Student: The target is the CCL2-like lectin domain-containing protein from Laccaria.

Target sequence: MHLKTLRSALFLWFLPTITVAYVRPGTYFIVNRVTPRRGTPLAVTLSGDNMPAVISGKTMSLTQQWIITDLNGNGQTIVSASDTSLEAARVGNTLTTIPQATGSQVWYISQTPDGYYSIQNPGGGAIWGTTSMDSGTSVVIGTEFGQKGEWIIEAAA

Starting minibinder: SLRIVRNVVVKVPRKTFDKFFRLFAKEIGKSEKDAEKDFVDFLKDAYKDYFVETYNIDPKGKWVDLDIVYNKDGKVTLWLSLMERQ

In silico complex, binder last:
């Protein structure tokens, strides 16, 4: 009874912040919504310095773990947990991990109505996606990926 | 692994957060020191209901993860995530 009263008061006092889809800063796997029929889920994977990030079968590897950091409401950065000097950045239409990125490494992470994530370039609405579910396929920045442009965000244990 | 099913961010002035906490502690008949855990549990429960009702989610096997951050700008940020094991 009085918990119901407190709950009502909670939402009167704590209502001013409506849904903002920033992901809590932390370390995550970023897993494509589409899993190959006879495969494992495919995670965004570091290839190397100045190399495209790729999708690859999910393991526990640090190369598949990404540190998300908040930029005070101006977007988020995504860096490799295996090499924190390497930032996920847009280079052309390819998601590329580069050191000391200057402006191309800021992302808007938002939740889709059905509970997946879209990772968007701030300047044009282009999103992270893939054209194929073959392991080793580059993550690209574009449009019209369907479900291949949607992601599951999983906390690294 | 632990999937984020839904998440929200709530920002409130520190004075508002503290005032509500004091009201909560008084309502449950505990000192502020003794009410802190109860308050965290209350917030998790209230926001679980929020997620379930807002998104028509089956609550089975899901829980709320809460992180409370006291920002320099005089705001308190509640990081709220509905979690499930995948």

Tutor: All structures and binding changes here are computed predictions, not measurements.

Student: Does changing the binder's Leu43 to Ile and Asp67 to Glu improve binding, or is it a liability?

Tutor: It improves predicted binding, and both substitutions are kept. In the second helix, Ile43 only grazes the target's Leu10, which leucine rested against. In the second strand, Glu67 retains the salt bridge to the target's Arg24. Its longer reach may suit that pairing, but neither change can be credited alone.

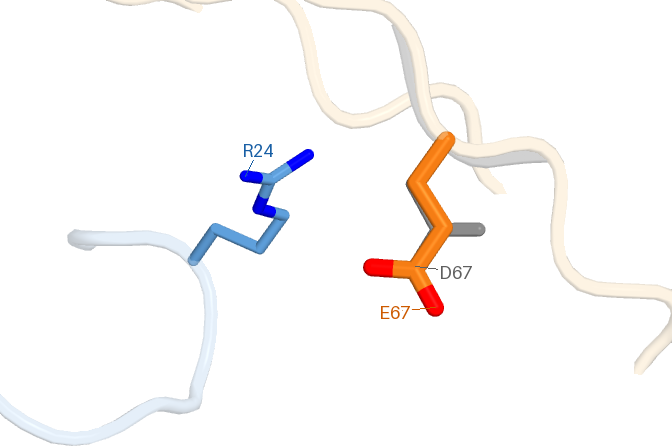
Asp67 to Glu beside Arg24, with the old side chain gray, the new one orange and target residues blue. Here and below, any dashes link polar atoms that lie close in one sampled model; the text counts only contacts that most of the models share.

Student: How does the mutant with Leu2 to His and Arg6 to His stack up against the best design so far?

Tutor: Far behind, with no reliable complex predicted. Both sit in the binder's first strand, where Leu2 pairs backbones with the target's Ala155 and Arg6 hydrogen-bonds to the backbone of its Thr112 and Pro113. Histidine may be too short to replace arginine, though either substitution could be responsible.

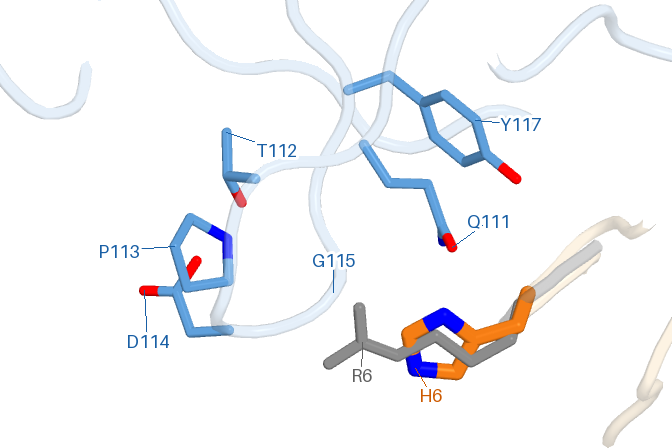
Arg6 to His, overlaid on the earlier pose, near the target's Thr112 and Pro113.

Student: Would Arg3 to Phe be a step backward?

Tutor: Yes, a large one: the prediction no longer settles on a binding arrangement. Arg3, also in the first strand, hydrogen-bonds to the target's Gly115 backbone and lies against its Ile152. Phenylalanine's ring cannot donate that bond, which probably matters.

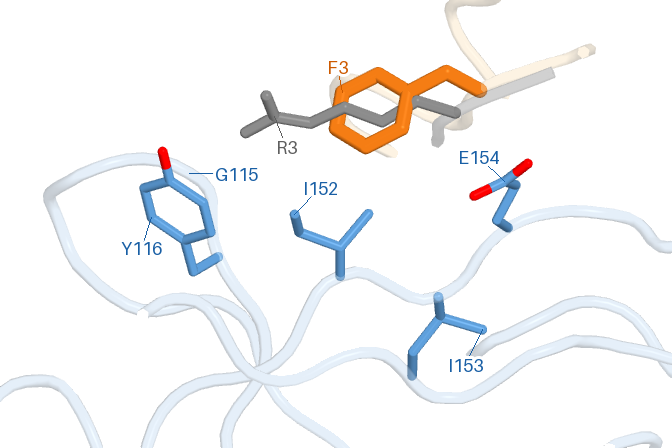
Arg3 to Phe near the target's Gly115 and Ile152.

Student: With Arg6 to Leu and Val10 to Met, does the binder still hold onto the target as well?

Tutor: No, it is predicted to hold far less well, and its placement becomes uncertain. Leucine cannot supply Arg6's side-chain hydrogen bonds, while methionine may fit poorly where Val10 meets the target's Phe14. The two effects cannot be separated.

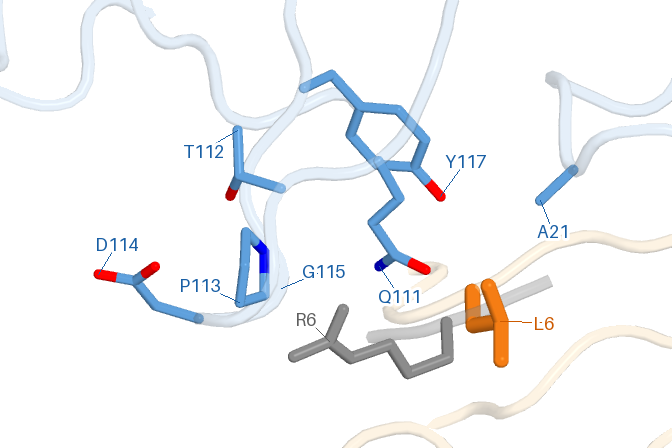
Arg6 to Leu near the target's Thr112 and Pro113.

Student: Tell me whether Val9 to Phe with Phe42 to Val affects binding.

Tutor: It seems to: predicted binding weakens sharply, leaving no dependable complex. Val9, in the first strand, only brushes the target's Thr17, Ile18 and Tyr22. Phe42, in the second helix, covers its Leu6, Arg7 and Leu10. Shrinking Phe42 could leave a hollow, while a ring at position 9 might crowd the strand.

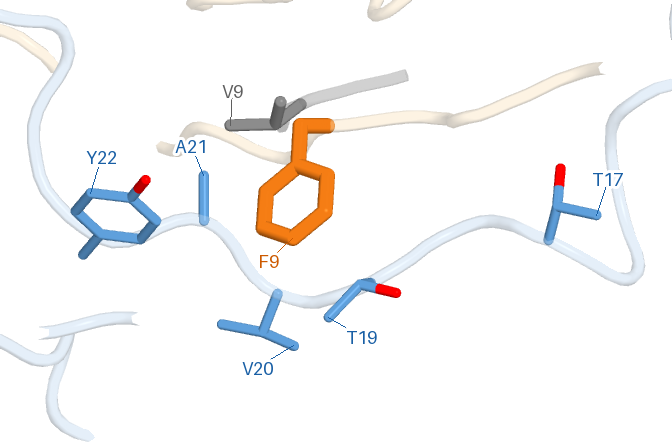
Val9 to Phe near the target's Thr17 and Tyr22.

Student: Is Arg6 to His with Asn7 to Tyr a help or a liability?

Tutor: A serious liability in the prediction, which yields no trustworthy arrangement. The binder's Asn7 hydrogen-bonds to the target's Tyr22 backbone and to its Tyr117. A bulky tyrosine is unlikely to reproduce that geometry, and Arg6's bonds are at risk too.

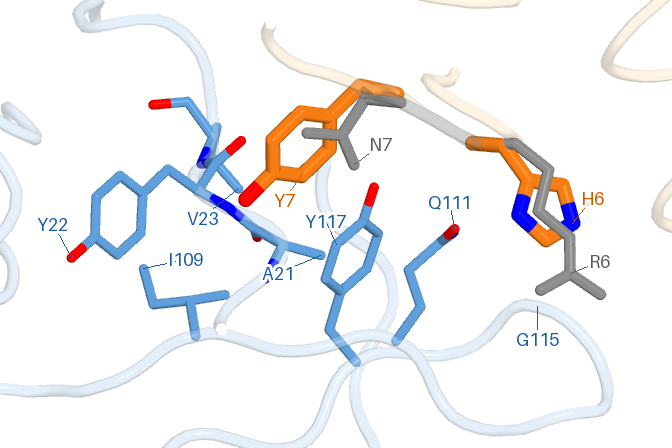
Asn7 to Tyr and Arg6 to His, overlaid on the earlier pose, near the target's Tyr22, Gly115 and Tyr117.

Student: How does Lys19 to Arg compare with the best design so far?

Tutor: Roughly level in predicted binding, so it is not adopted. Both side chains lie against the target's Trp13 from the binder's first helix. Each is long and positively charged, which plausibly suits an aromatic ring about equally.

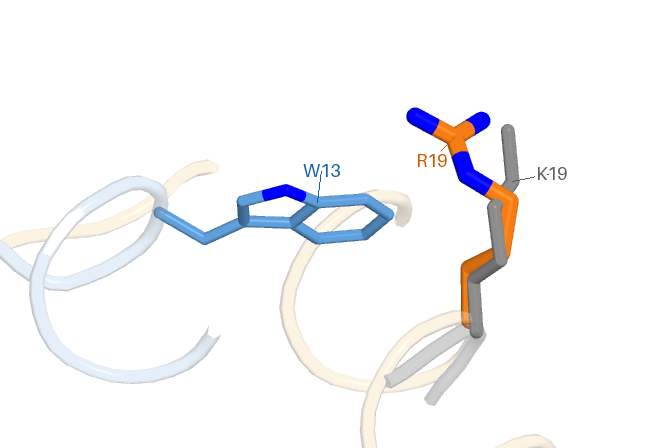
Lys19 to Arg beside the target's Trp13.

Student: Would Tyr47 to Val set the binder back?

Tutor: Yes, predicted binding worsens greatly, with no clear docking position. From the second helix, Tyr47 nestles against the target's Leu10 and Phe11. Valine is probably too small to cover that greasy patch, and it is less comfortable in helices.

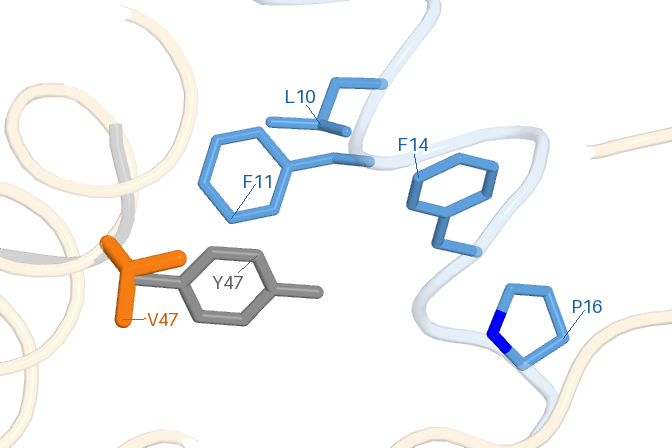
Tyr47 to Val near the target's Leu10 and Phe11.

Student: Does the mutant with Phe20 to Arg and Asp65 to Glu keep its grip?

Tutor: No, its modelled grip is far poorer and its position unresolved. Phe20, in the first helix, contacts the target's Leu6, Ala9, Leu10, Trp13 and Phe14, whereas Asp65, in the second strand, only skims its Arg24. Putting a charge among those hydrophobic residues is the likelier problem, though it is not tested alone.

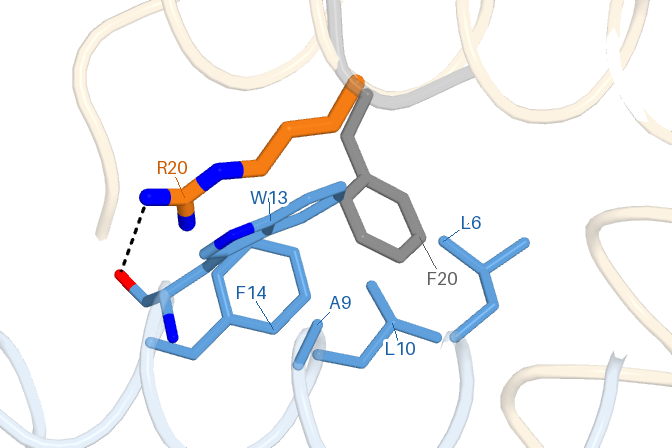
Phe20 to Arg among the target's Leu6, Ala9, Leu10, Trp13 and Phe14.

Student: Does Trp79 to Phe affect binding?

Tutor: It seems to: predicted binding weakens. Trp79, in the third strand, spans the target's loop from Tyr22 through Val23 and Arg24 to Pro25. Phenylalanine keeps only Tyr22, suggesting that the breadth of tryptophan's double ring matters.

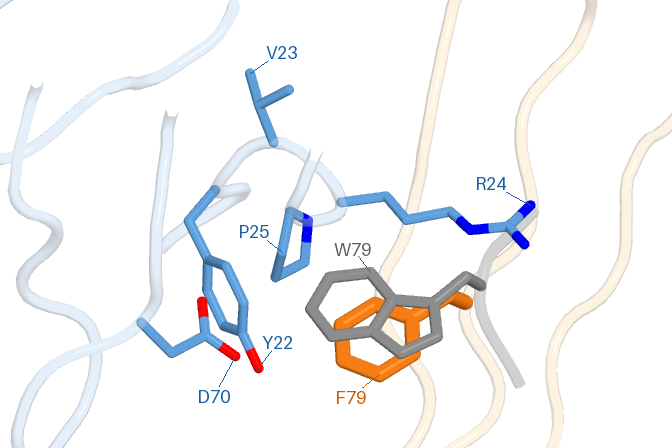
Trp79 to Phe beside the target's Tyr22 to Pro25 loop.

Student: Do Ser1 to Tyr and Asp49 to Asn help or hurt?

Tutor: They hurt predicted binding. At the binder's tip, Tyr1 touches the target's Phe29, Lys58, Met60 and Glu154 but loses serine's hydrogen bond to Glu154. In the second helix, uncharged Asn49 gives up the salt bridge to the target's Arg7. Elsewhere, the binder's Asp45 picks up a bridge to Arg7 and its Lys11 pairs backbones with the target's Thr17, while its Phe20 loses contact with the target's Phe14. The gains apparently do not cover the losses.

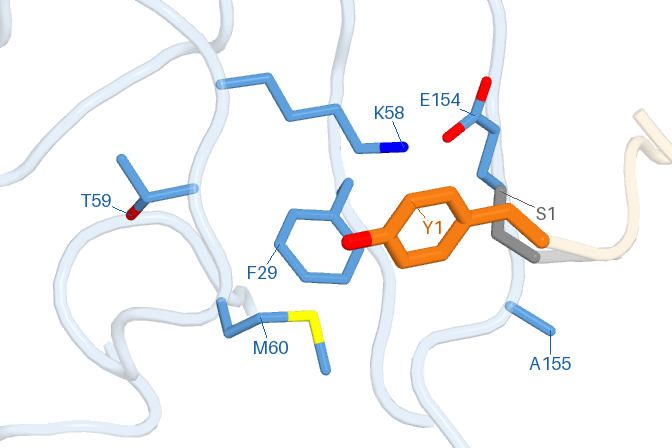
Ser1 to Tyr near the target's Phe29, Lys58, Met60 and Glu154.

Student: Where does the mutant with Tyr50 to Asp and Asp65 to Trp stand?

Tutor: Far behind the best design so far, without a credible predicted complex. Tyr50, in the second helix, rests on the target's Phe11, a poor partner for a small charged aspartate. Trp65 also removes a negative charge near the target's Arg24. Either could contribute.

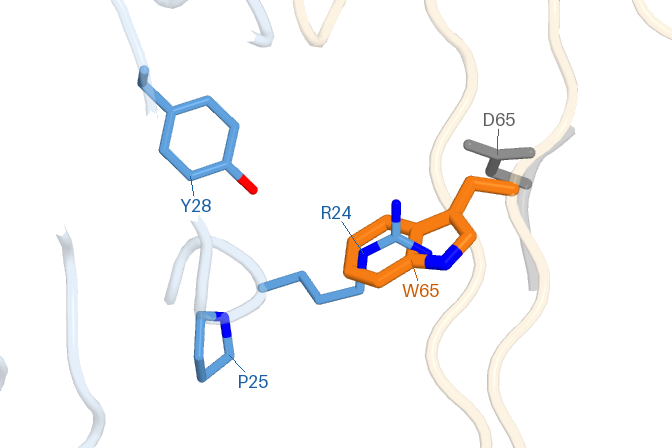
Asp65 to Trp, overlaid on the earlier pose, near the target's Arg24, Pro25 and Tyr28.

Student: Would Leu2 to Phe be a step backward?

Tutor: No, a predicted step forward, and it is carried on. Phe2 preserves the backbone pairing with the target's Ala155 and adds contact with its Ala157. The larger ring may help cover the target's chain end.

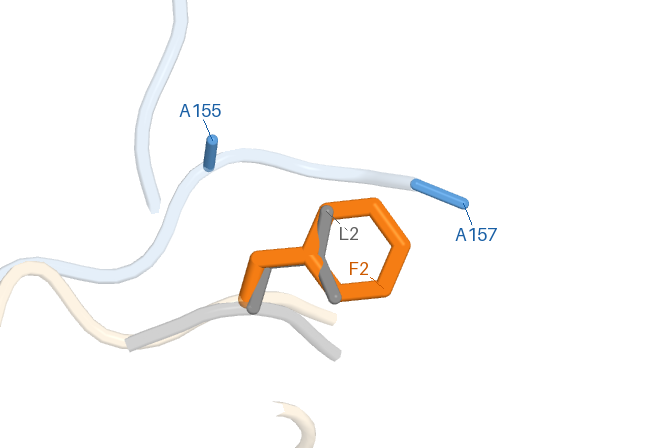
Leu2 to Phe beside the target's Ala155 and Ala157.

Student: With Arg6 to Lys and Glu27 to Trp, does the binder hold on as well as before?

Tutor: No, far less well in the prediction, which cannot place it with confidence. Lysine keeps the charge but may miss Arg6's hydrogen bond to the target's Pro113 backbone. Glu27, in the first helix, bonds to the target's Met1 backbone and touches its His2 and Leu6, where tryptophan could be too bulky. Neither is tested separately.

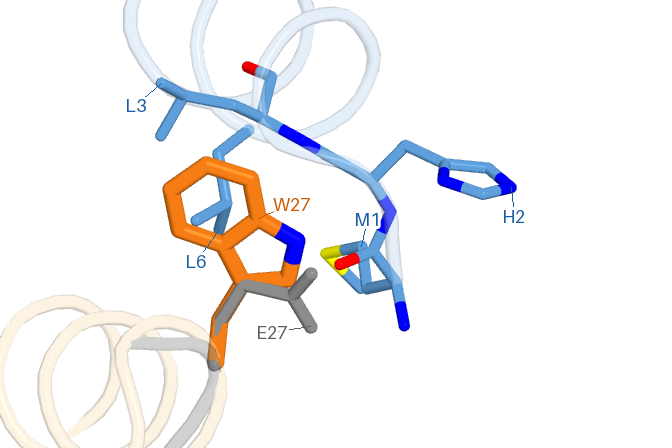
Glu27 to Trp, overlaid on the earlier pose, near the target's Met1, His2 and Leu6.

Student: Tell me whether Ser1 to Thr changes binding.

Tutor: It doesn't appear to in the prediction, so serine stays. Threonine's hydroxyl keeps the hydrogen bonds to the target's Lys58 and Glu154, and the residue now nestles against its Phe29 and Glu154. Meanwhile, the binder's Glu27 loses contact with the target's Met1, perhaps offsetting that gain.

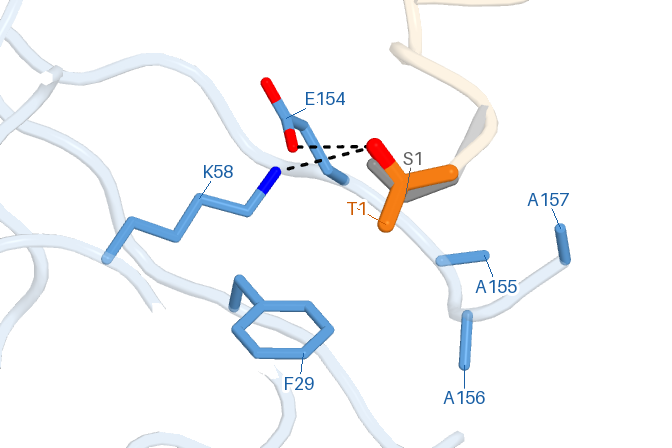
Ser1 to Thr near the target's Phe29, Lys58 and Glu154.

Student: Is Ser81 to Asp an improvement or a liability?

Tutor: A predicted improvement, and it is kept. Ser81, in the third strand, has no lasting contact with the target. Aspartate forms a salt bridge with the target's Arg24, and this added charge pairing probably explains the gain.

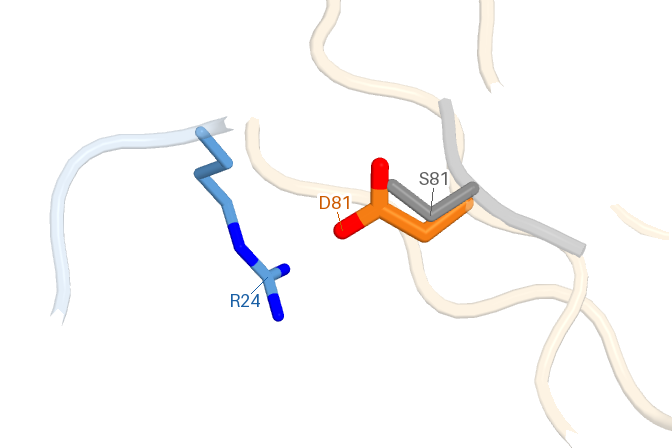
Ser81 to Asp beside the target's Arg24.

Student: Which design is best overall?

Tutor: The one combining Leu2 to Phe, Leu43 to Ile, Asp67 to Glu and Ser81 to Asp, predicted to bind far better than the start: SFRIVRNVVVKVPRKTFDKFFRLFAKEIGKSEKDAEKDFVDFIKDAYKDYFVETYNIDPKGKWVDLEIVYNKDGKVTLWLDLMERQ

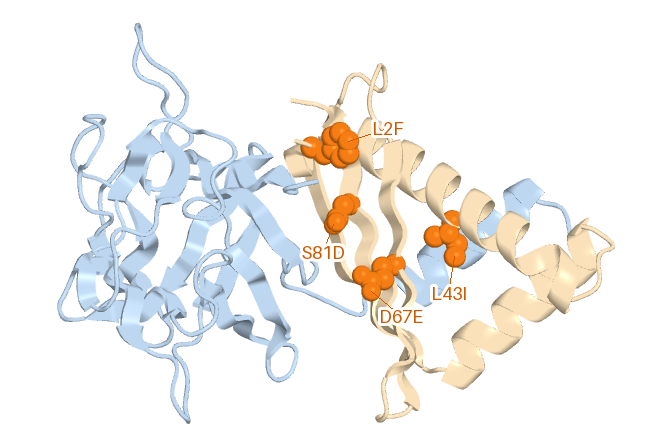
The final complex, with the target pale blue, the binder pale orange and changed side chains as orange spheres.

Student: What does this target want from a binder?

Tutor: The predictions favor large aromatics at binder positions 20, 42, 47 and 50, covering the target's hydrophobic helical face from Leu6 to Phe14. They favor tryptophan at 79 against the target's Tyr22 to Pro25 loop, acidic residues at 65, 67 and 81 around its Arg24, and Asp49 facing its Arg7.

Along the first strand, which pairs with the target's Ile153 and Ala155, they favor a small hydroxyl side chain at 1, phenylalanine at 2, and hydrogen bonds from Arg3, Arg6 and Asn7. Position 19 accepts lysine or arginine.

They disfavor shrinking the aromatics, putting charges against the hydrophobic face, or replacing those hydrogen-bonding side chains. The evidence is clearest for Arg3, Tyr47 and Trp79, each changed alone; the other warnings rest on paired substitutions.